Design review of a minibinder against FtsZ

The target is the cell division protein FtsZ from Prevotellaceae.

Target sequence: MKGNIKQGQELEALINQITSIPMTVAIKEEDLDYLHQAKAILKRRIHSFPKDDEPRVDSVIRELEDFGNIDYSQYDRIVIQIVTSSAYPLMMNELNRLVSLIDGKFSQAGVLWGIGTDNKLGDKILLQLVCSCQE

Starting binder sequence: GKKKKELLSIDINDRVNGKEYNFRIKLLFEIKEPRKALQYLIALAILMPRYIAAVQGEDEDAKEKIKKEAEESGYDGDEVMKILEKEIKKANQ

Predicted structure:
């Protein structure tokens, strides 16, 4: 399945990718230690690509809703990292929409948030989602 | 049973106008809605750098925009602004 992450080198690369981003709300390496014992790990990486004049968050929502073809009931832990530039920071209405979508799709999972900065993004949002289960 | 409350915290690390800031916001929450408590702490974290910039620039319009943004999200705007102001004062000690 596309996006599945294997234990070992792939997982270490994923952890390094997440933790290397400067974060206002940090995800520390120890916060991700549980992934080394996970039975299954799924990663999604979504850049905003708005169509016409739509808000940037709408394009991310559209991609996240395509997750409806994936059975997420097996995952009990979610990491969500949202990255924007300092010139175009994440706004509360954007956070609220993303939280509502995550709460709807992952109502039973524990959620760990990271909020980071990458000035190469311009006005875009990068969302990284890591789903995992222990069984 | 009695209402149970828990002290929840979030660490905020950021750079505003070349100066680094490190905050720990601690708030007392009722345990029954832990996701909403976390959401509020995350909301405060995304507002904090903007609030710091507004204070440094003596920009009252920017402060008012932050307050209105919080109110539009359903939060108590006065409470939000008090928390943000309190945390800046602690960080500047």
């Amino acid at each position: 399945m596309k996006g599945n992450i294997k234990q070992g080198q792939e997982l270490e690369a994923l952890i390094n990718q997440i933790t290397s981003i400067p974060m206002t709300v940090a995800i520390k390496e120890e916060d991700l230690d549980y992934l080394h014992q996970a039975k299954a790990i799924l990663k999604r990486r979504i850049h905003s690509f708005p169509k016409d004049d739509e808000p940037r968050v709408d394009s991310v929502i559209r991609e996240l809703e395509d997750f409806g073809n994936i059975d997420y009931s097996q995952y009990d832990r979610i990491v969500i990292q949202i990255v924007t530039s300092s010139a175009y920071p994440l706004m509360m209405n954007e956070l609220n929409r993303l939280v509502s979508l995550i709460d709807g799709k992952f109502s039973q999972a524990g959620v760990l948030w990271g909020i980071g900065t990458d000035n190469k993004l311009g006005d875009k949002i990068l969302l990284q989602l890591v789903c995992s289960c222990q069984e | 049973g009695k209402k149970k409350k828990e002290l929840l915290s979030i660490d905020i690390n950021d750079r505003v106008n070349g100066k680094e800031y490190n905050f720990r916001i601690k708030l007392l929450f009722e345990i029954k809605e832990p996701r909403k408590a976390l959401q509020y702490l995350i909301a405060l974290a995304i507002l904090m750098p903007r609030y710091i910039a507004a204070v440094q620039g003596e920009d009252e319009d920017a402060k008012e925009k932050i307050k209105k943004e919080a109110e539009e999200s359903g939060y108590d705007g006065d409470e939000v602004m008090k928390i943000l102001e309190k945390e800046i004062k602690k960080a500047n000690q």

All structures and binding outcomes here are computed predictions, not measurements.

1. Variant I12M/L47K has far lower predicted affinity than the starting design, which serves as the baseline. In the baseline, binder I12 on strand 1 only grazes target T24, while L47 on helix 1 rests against target M92. The variant has no reliable modelled pose. A charged lysine plausibly suits the greasy methionine poorly, though the two changes cannot be separated.

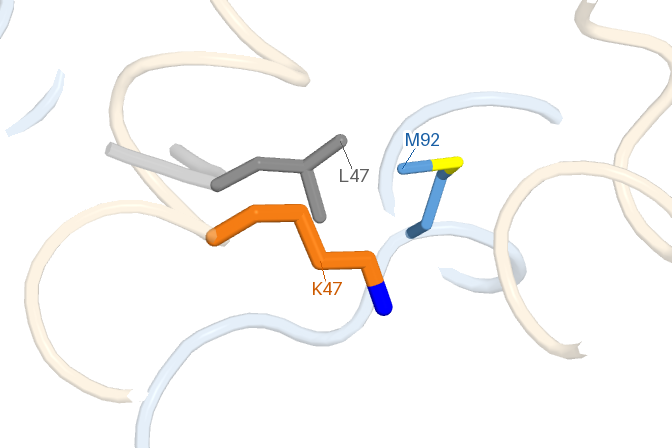
Binder change L47K beside target M92, with the old side chain gray, the new one orange and the target residue blue. Throughout, dashed lines are the polar contacts of just the one model drawn; a bond that most other predictions lack is treated as absent in the text.

2. Grafting R35K/I46A onto the baseline greatly loosens its predicted grip. Binder R35, on helix 1, forms a salt bridge with target D103, hydrogen-bonds to the backbone of F106 and A109, and touches S107. Further along that helix, I46 lies against target M92, L95 and I115. No dependable pose emerges. Lysine keeps the charge but probably cannot reproduce arginine's spread of hydrogen bonds, and alanine offers much less hydrophobic surface.

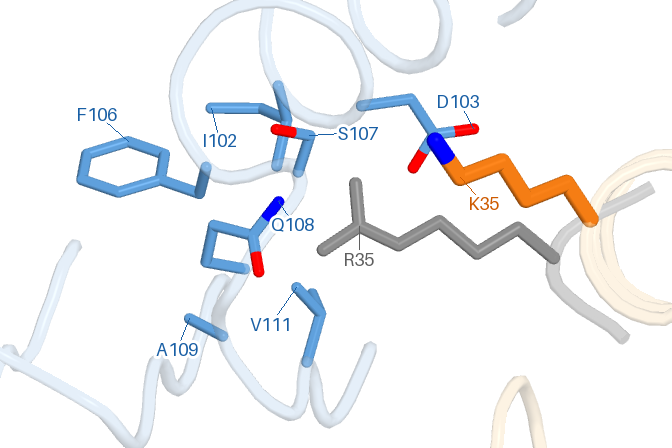
Binder change R35K with target residues including D103, F106, S107 and A109.

3. For I46A/L47F, predicted binding is greatly weakened relative to the baseline. These neighbors on binder helix 1 both originally touch target M92, and the variant cannot be placed with confidence. A larger ring at 47 apparently does not make up for lost bulk at 46, and may itself fit badly.

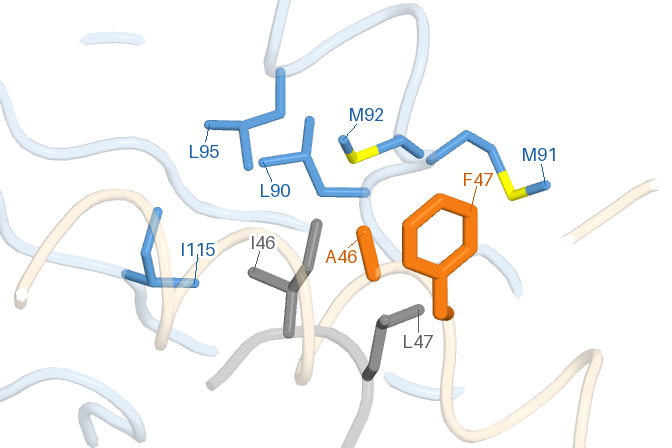
Binder changes I46A/L47F with target L90, M91, M92, L95 and I115.

4. In the R35E/E69Q variant, the modelled bond with the target is far weaker than in the baseline. Binder E69, on helix 2, originally lies against target M92 and hydrogen-bonds to its backbone. Glutamine is similar in size, whereas R35E reverses the charge facing target D103. Repulsion there is a reasonable suspicion, but there is no trustworthy pose to check it against.

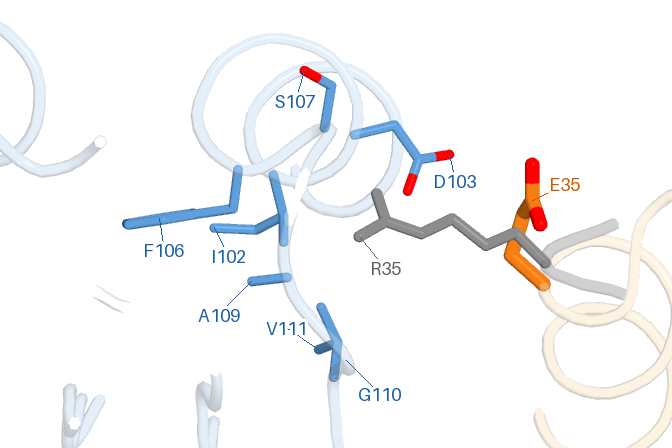
Binder change R35E with target residues including D103, F106 and A109.

5. Variant R35H/I42E has far lower computed affinity than the baseline. Binder I42 on helix 1 normally sits among target V25, L95, W113 and I115, a nonpolar patch where burying a carboxylate should be costly. Histidine at binder position 35 is shorter than arginine and mostly uncharged. Either change could explain why the complex has no convincing arrangement.

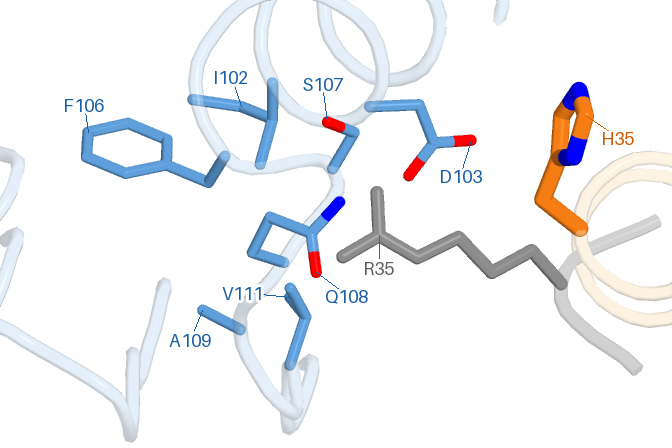
Binder change R35H with target residues including D103, F106 and A109.

6. Putting R35L/E69W into the baseline sharply loosens its expected hold on the target. Leucine cannot supply arginine's salt bridge to target D103 or its side-chain hydrogen bonds, and tryptophan may crowd target M92. The binder's placement is uncertain, so both explanations remain inferences.

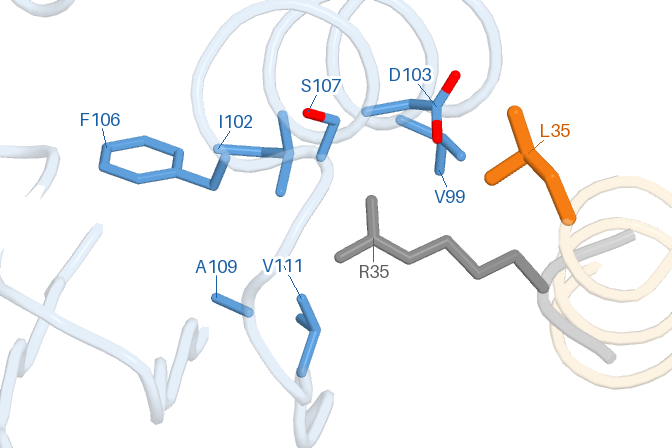
Binder change R35L with target residues including V99, D103 and F106.

7. For A37G/P49E, predicted binding is improved, and this variant becomes the baseline. Neither original residue, both on binder helix 1, has a steady target contact. G37 still has none, and E49 only brushes target T24. Elsewhere, binder A43 gains contact with target M92, while binder D14 loses its hydrogen bond to T24. Removing a proline may let the helix settle better, but the direct contacts do not explain the gain, and neither change is tested alone.

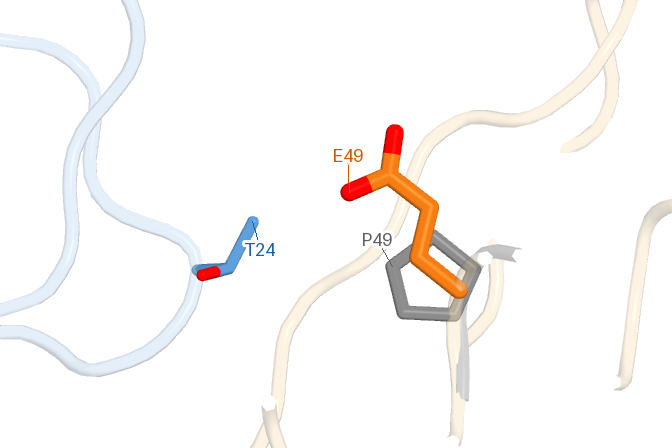
Binder change P49E with target T24.

8. In the I46V/K82R variant, the predicted bond with the target is stronger than in the baseline, so both changes are carried forward. Binder I46 touches target L90 and I115 in the preceding baseline, whereas V46 meets L90, M92 and L95. Valine remains branched and hydrophobic, and its smaller size may seat the helix more comfortably. Binder position 82, on helix 3, makes no steady target contact before or after, although an indirect contribution is possible.

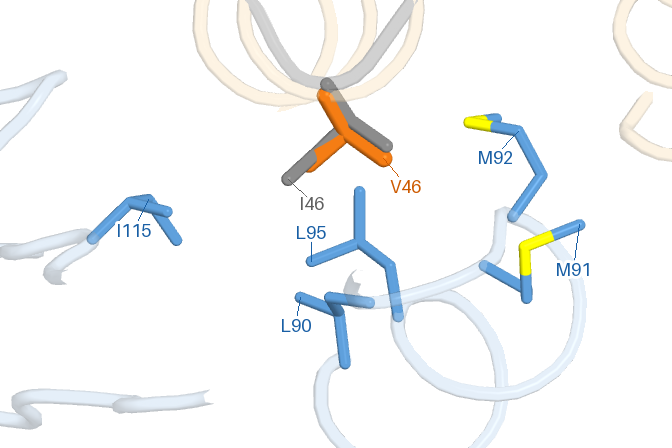
Binder change I46V with target L90, M91, M92, L95 and I115.

9. Variant Q39E/S73A has predicted affinity similar to the baseline and is not adopted. Binder Q39, on helix 1, touches target V99 and hydrogen-bonds to D103. E39 keeps the V99 contact but puts a negative charge near that aspartate. On binder helix 2, S73A trades a hydrogen bond to target N96 for contact with M92, while binder V46 loses its own M92 contact. The two hydrogen bonds seem dispensable, unless the new packing offsets their loss.

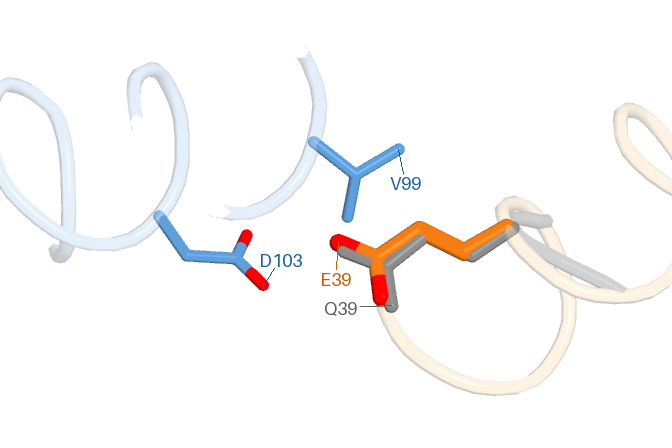
Binder change Q39E with target V99 and D103.

10. Grafting R50D/E69D onto the baseline greatly loosens its modelled grip. Binder R50, on helix 1, lies against target M91, and the short, acidic D50 holds no steady contact. Binder D69 still touches target M92, but binder loop residue Y75 no longer does. Reduced cover over the two methionines is a plausible cause.

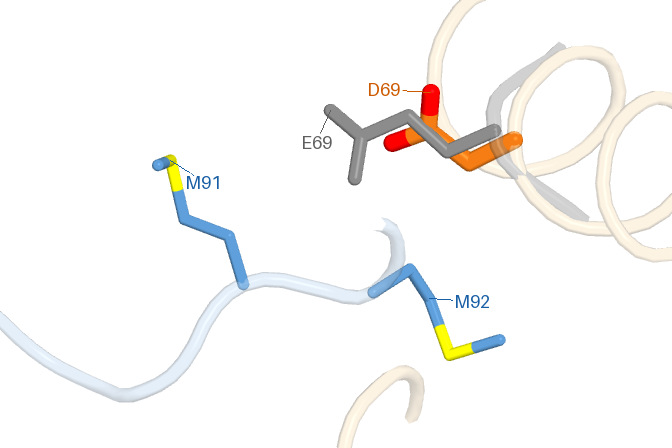
Binder change E69D with target M91 and M92.

11. For R35P/E49A, computed binding is much weakened relative to the baseline. Binder P35 loses the salt bridge to target D103 and the hydrogen bonds to F106 and A109, while binder position 49 has no steady contact in either form. Binder R50 gains contact with target P89, and binder V46 loses target M92. The missing arginine is the likeliest cause, and proline may also disturb the helix.

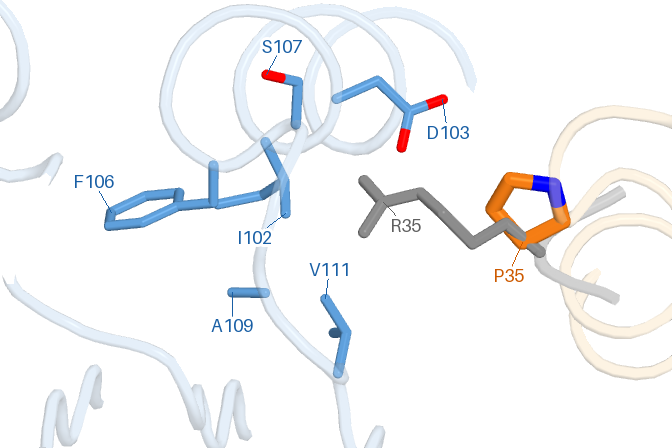
Binder change R35P with target residues including D103, F106 and A109.

12. In the L38A/E69D variant, the bond with the target is predicted to be about as strong as in the baseline, which is retained. Shortening L38 on binder helix 1 removes its contact with target W113, but binder I42 picks up target V25 and I115, perhaps compensating. Binder D69 keeps contact with target M92. Tolerance of E69D here points toward R50D as the main liability in variant 10.

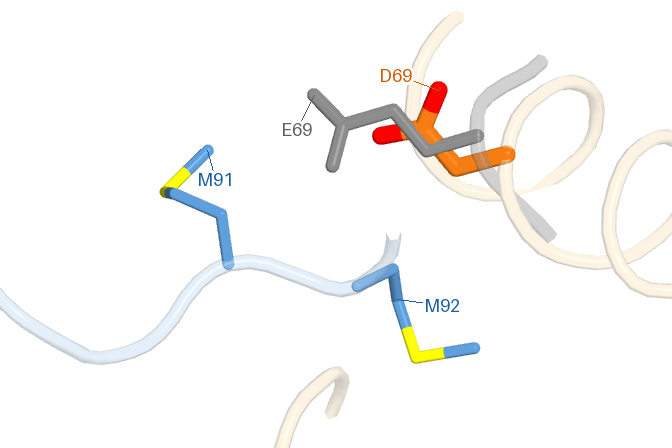
Binder change E69D with target M91 and M92.

13. Variant R35L/L47Y has far lower expected affinity than the baseline, and no reliable pose. Leucine again removes the binder group that pairs with target D103 and bonds to the nearby loop backbone. Tyrosine brings a bulkier, partly polar ring to where binder L47 meets target M92, but its share of the loss is unknown.

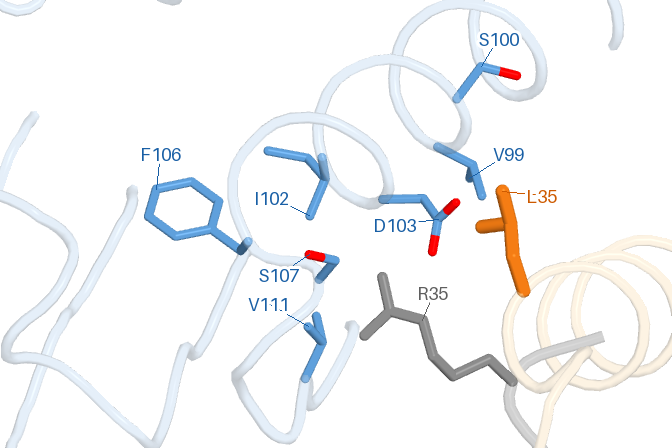
Binder change R35L with target residues including V99, D103 and F106.

14. Adding A43L/Y75F to the baseline severely loosens its predicted grip. Binder A43 on helix 1 and Y75 in a loop both touch target M92 in the baseline. Leucine may overfill the space around that methionine, while phenylalanine removes a hydroxyl that could help hold the loop. The modelled complex is too uncertain to distinguish these possibilities.

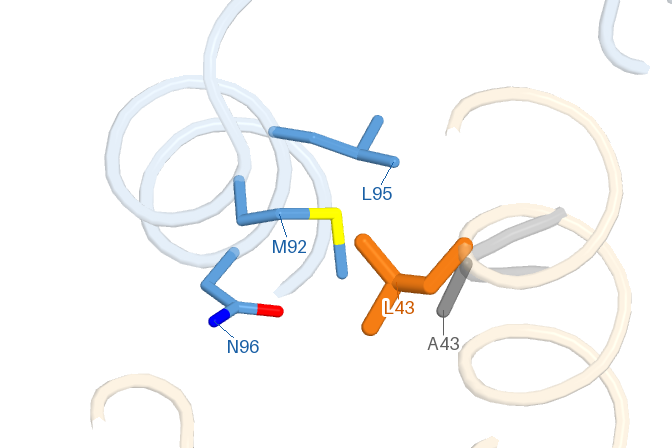
Binder change A43L with target M92, L95 and N96.

15. For N13S/R35E, predicted binding is greatly weakened relative to the baseline. On binder strand 1, S13 preserves the backbone hydrogen bond with target T24, which needs no particular side chain. Binder E35 loses the links to target D103, F106 and A109 and forms no steady replacement, so the charge reversal probably accounts for the drop.

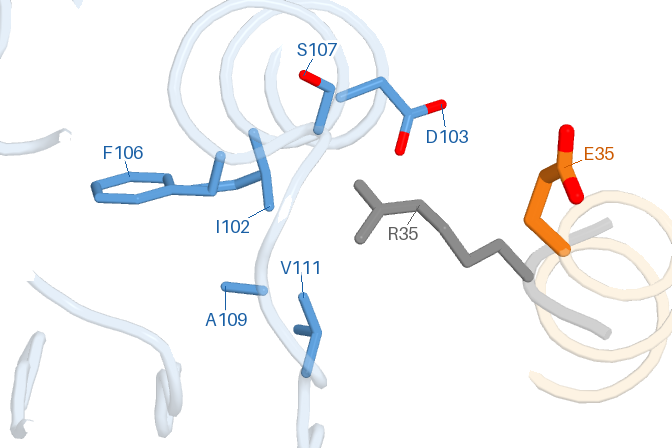
Binder change R35E with target residues including D103, F106 and A109.

16. In the Q39R/I83T variant, the computed bond with the target is weaker than in the baseline. Binder R39 stays against target V99 and replaces the hydrogen bond to D103 with a salt bridge, but binder V46 loses contact with target M92. Position 83, on binder helix 3, has no steady target contact either way, so threonine might act by unsettling the binder's own packing. Whichever change is responsible, the added salt bridge does not yield a net gain.

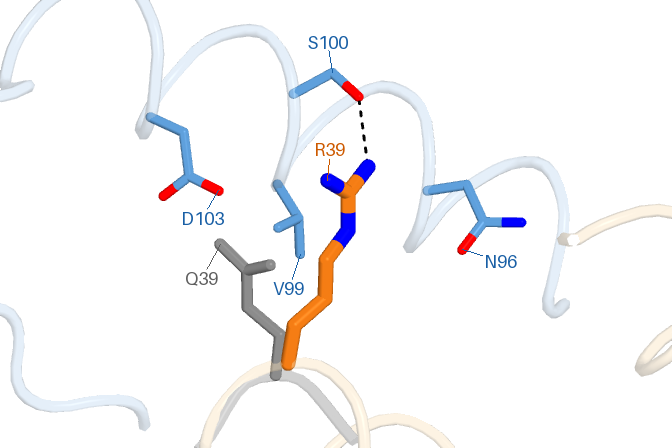
Binder change Q39R with target N96, V99, S100 and D103.

The best design overall is variant 8, which carries A37G/I46V/P49E/K82R and is predicted to bind far better than the start, with a confidently modelled interface.

Final binder sequence: GKKKKELLSIDINDRVNGKEYNFRIKLLFEIKEPRKGLQYLIALAVLMERYIAAVQGEDEDAKEKIKKEAEESGYDGDEVMRILEKEIKKANQ

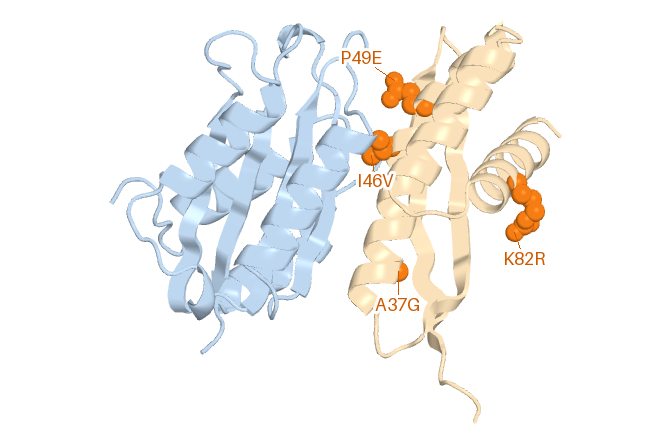
The whole final complex, with the target pale blue, the binder pale orange and the side chains that differ from the start as orange spheres.

The predictions favor a binder that lays helix 1 across the target's hydrophobic surface and anchors it with arginine at 35, reaching target D103 and the backbone of F106 and A109. Every variant replacing that arginine fares far worse, even with lysine, although each also carries a second change. Along the helix, the favored binder residues are hydrophobic I42 against target L95 and W113, compact V46 against L90, M92 and L95, and long R50 against M91. Target M92 is best surrounded by binder residues that include a small A43, an aliphatic L47 and the Y75 ring.

Binder positions 38, 39, 69 and 73 appear more forgiving in the pairs that leave predicted binding level, and strand 1 adds I10 against target V25 and a backbone bond to T24. With the caution that all changes come in pairs, the predictions argue against proline in helix 1, charge at 42 or 47, alanine at 46, aspartate at 50, and extra bulk crowding target M92.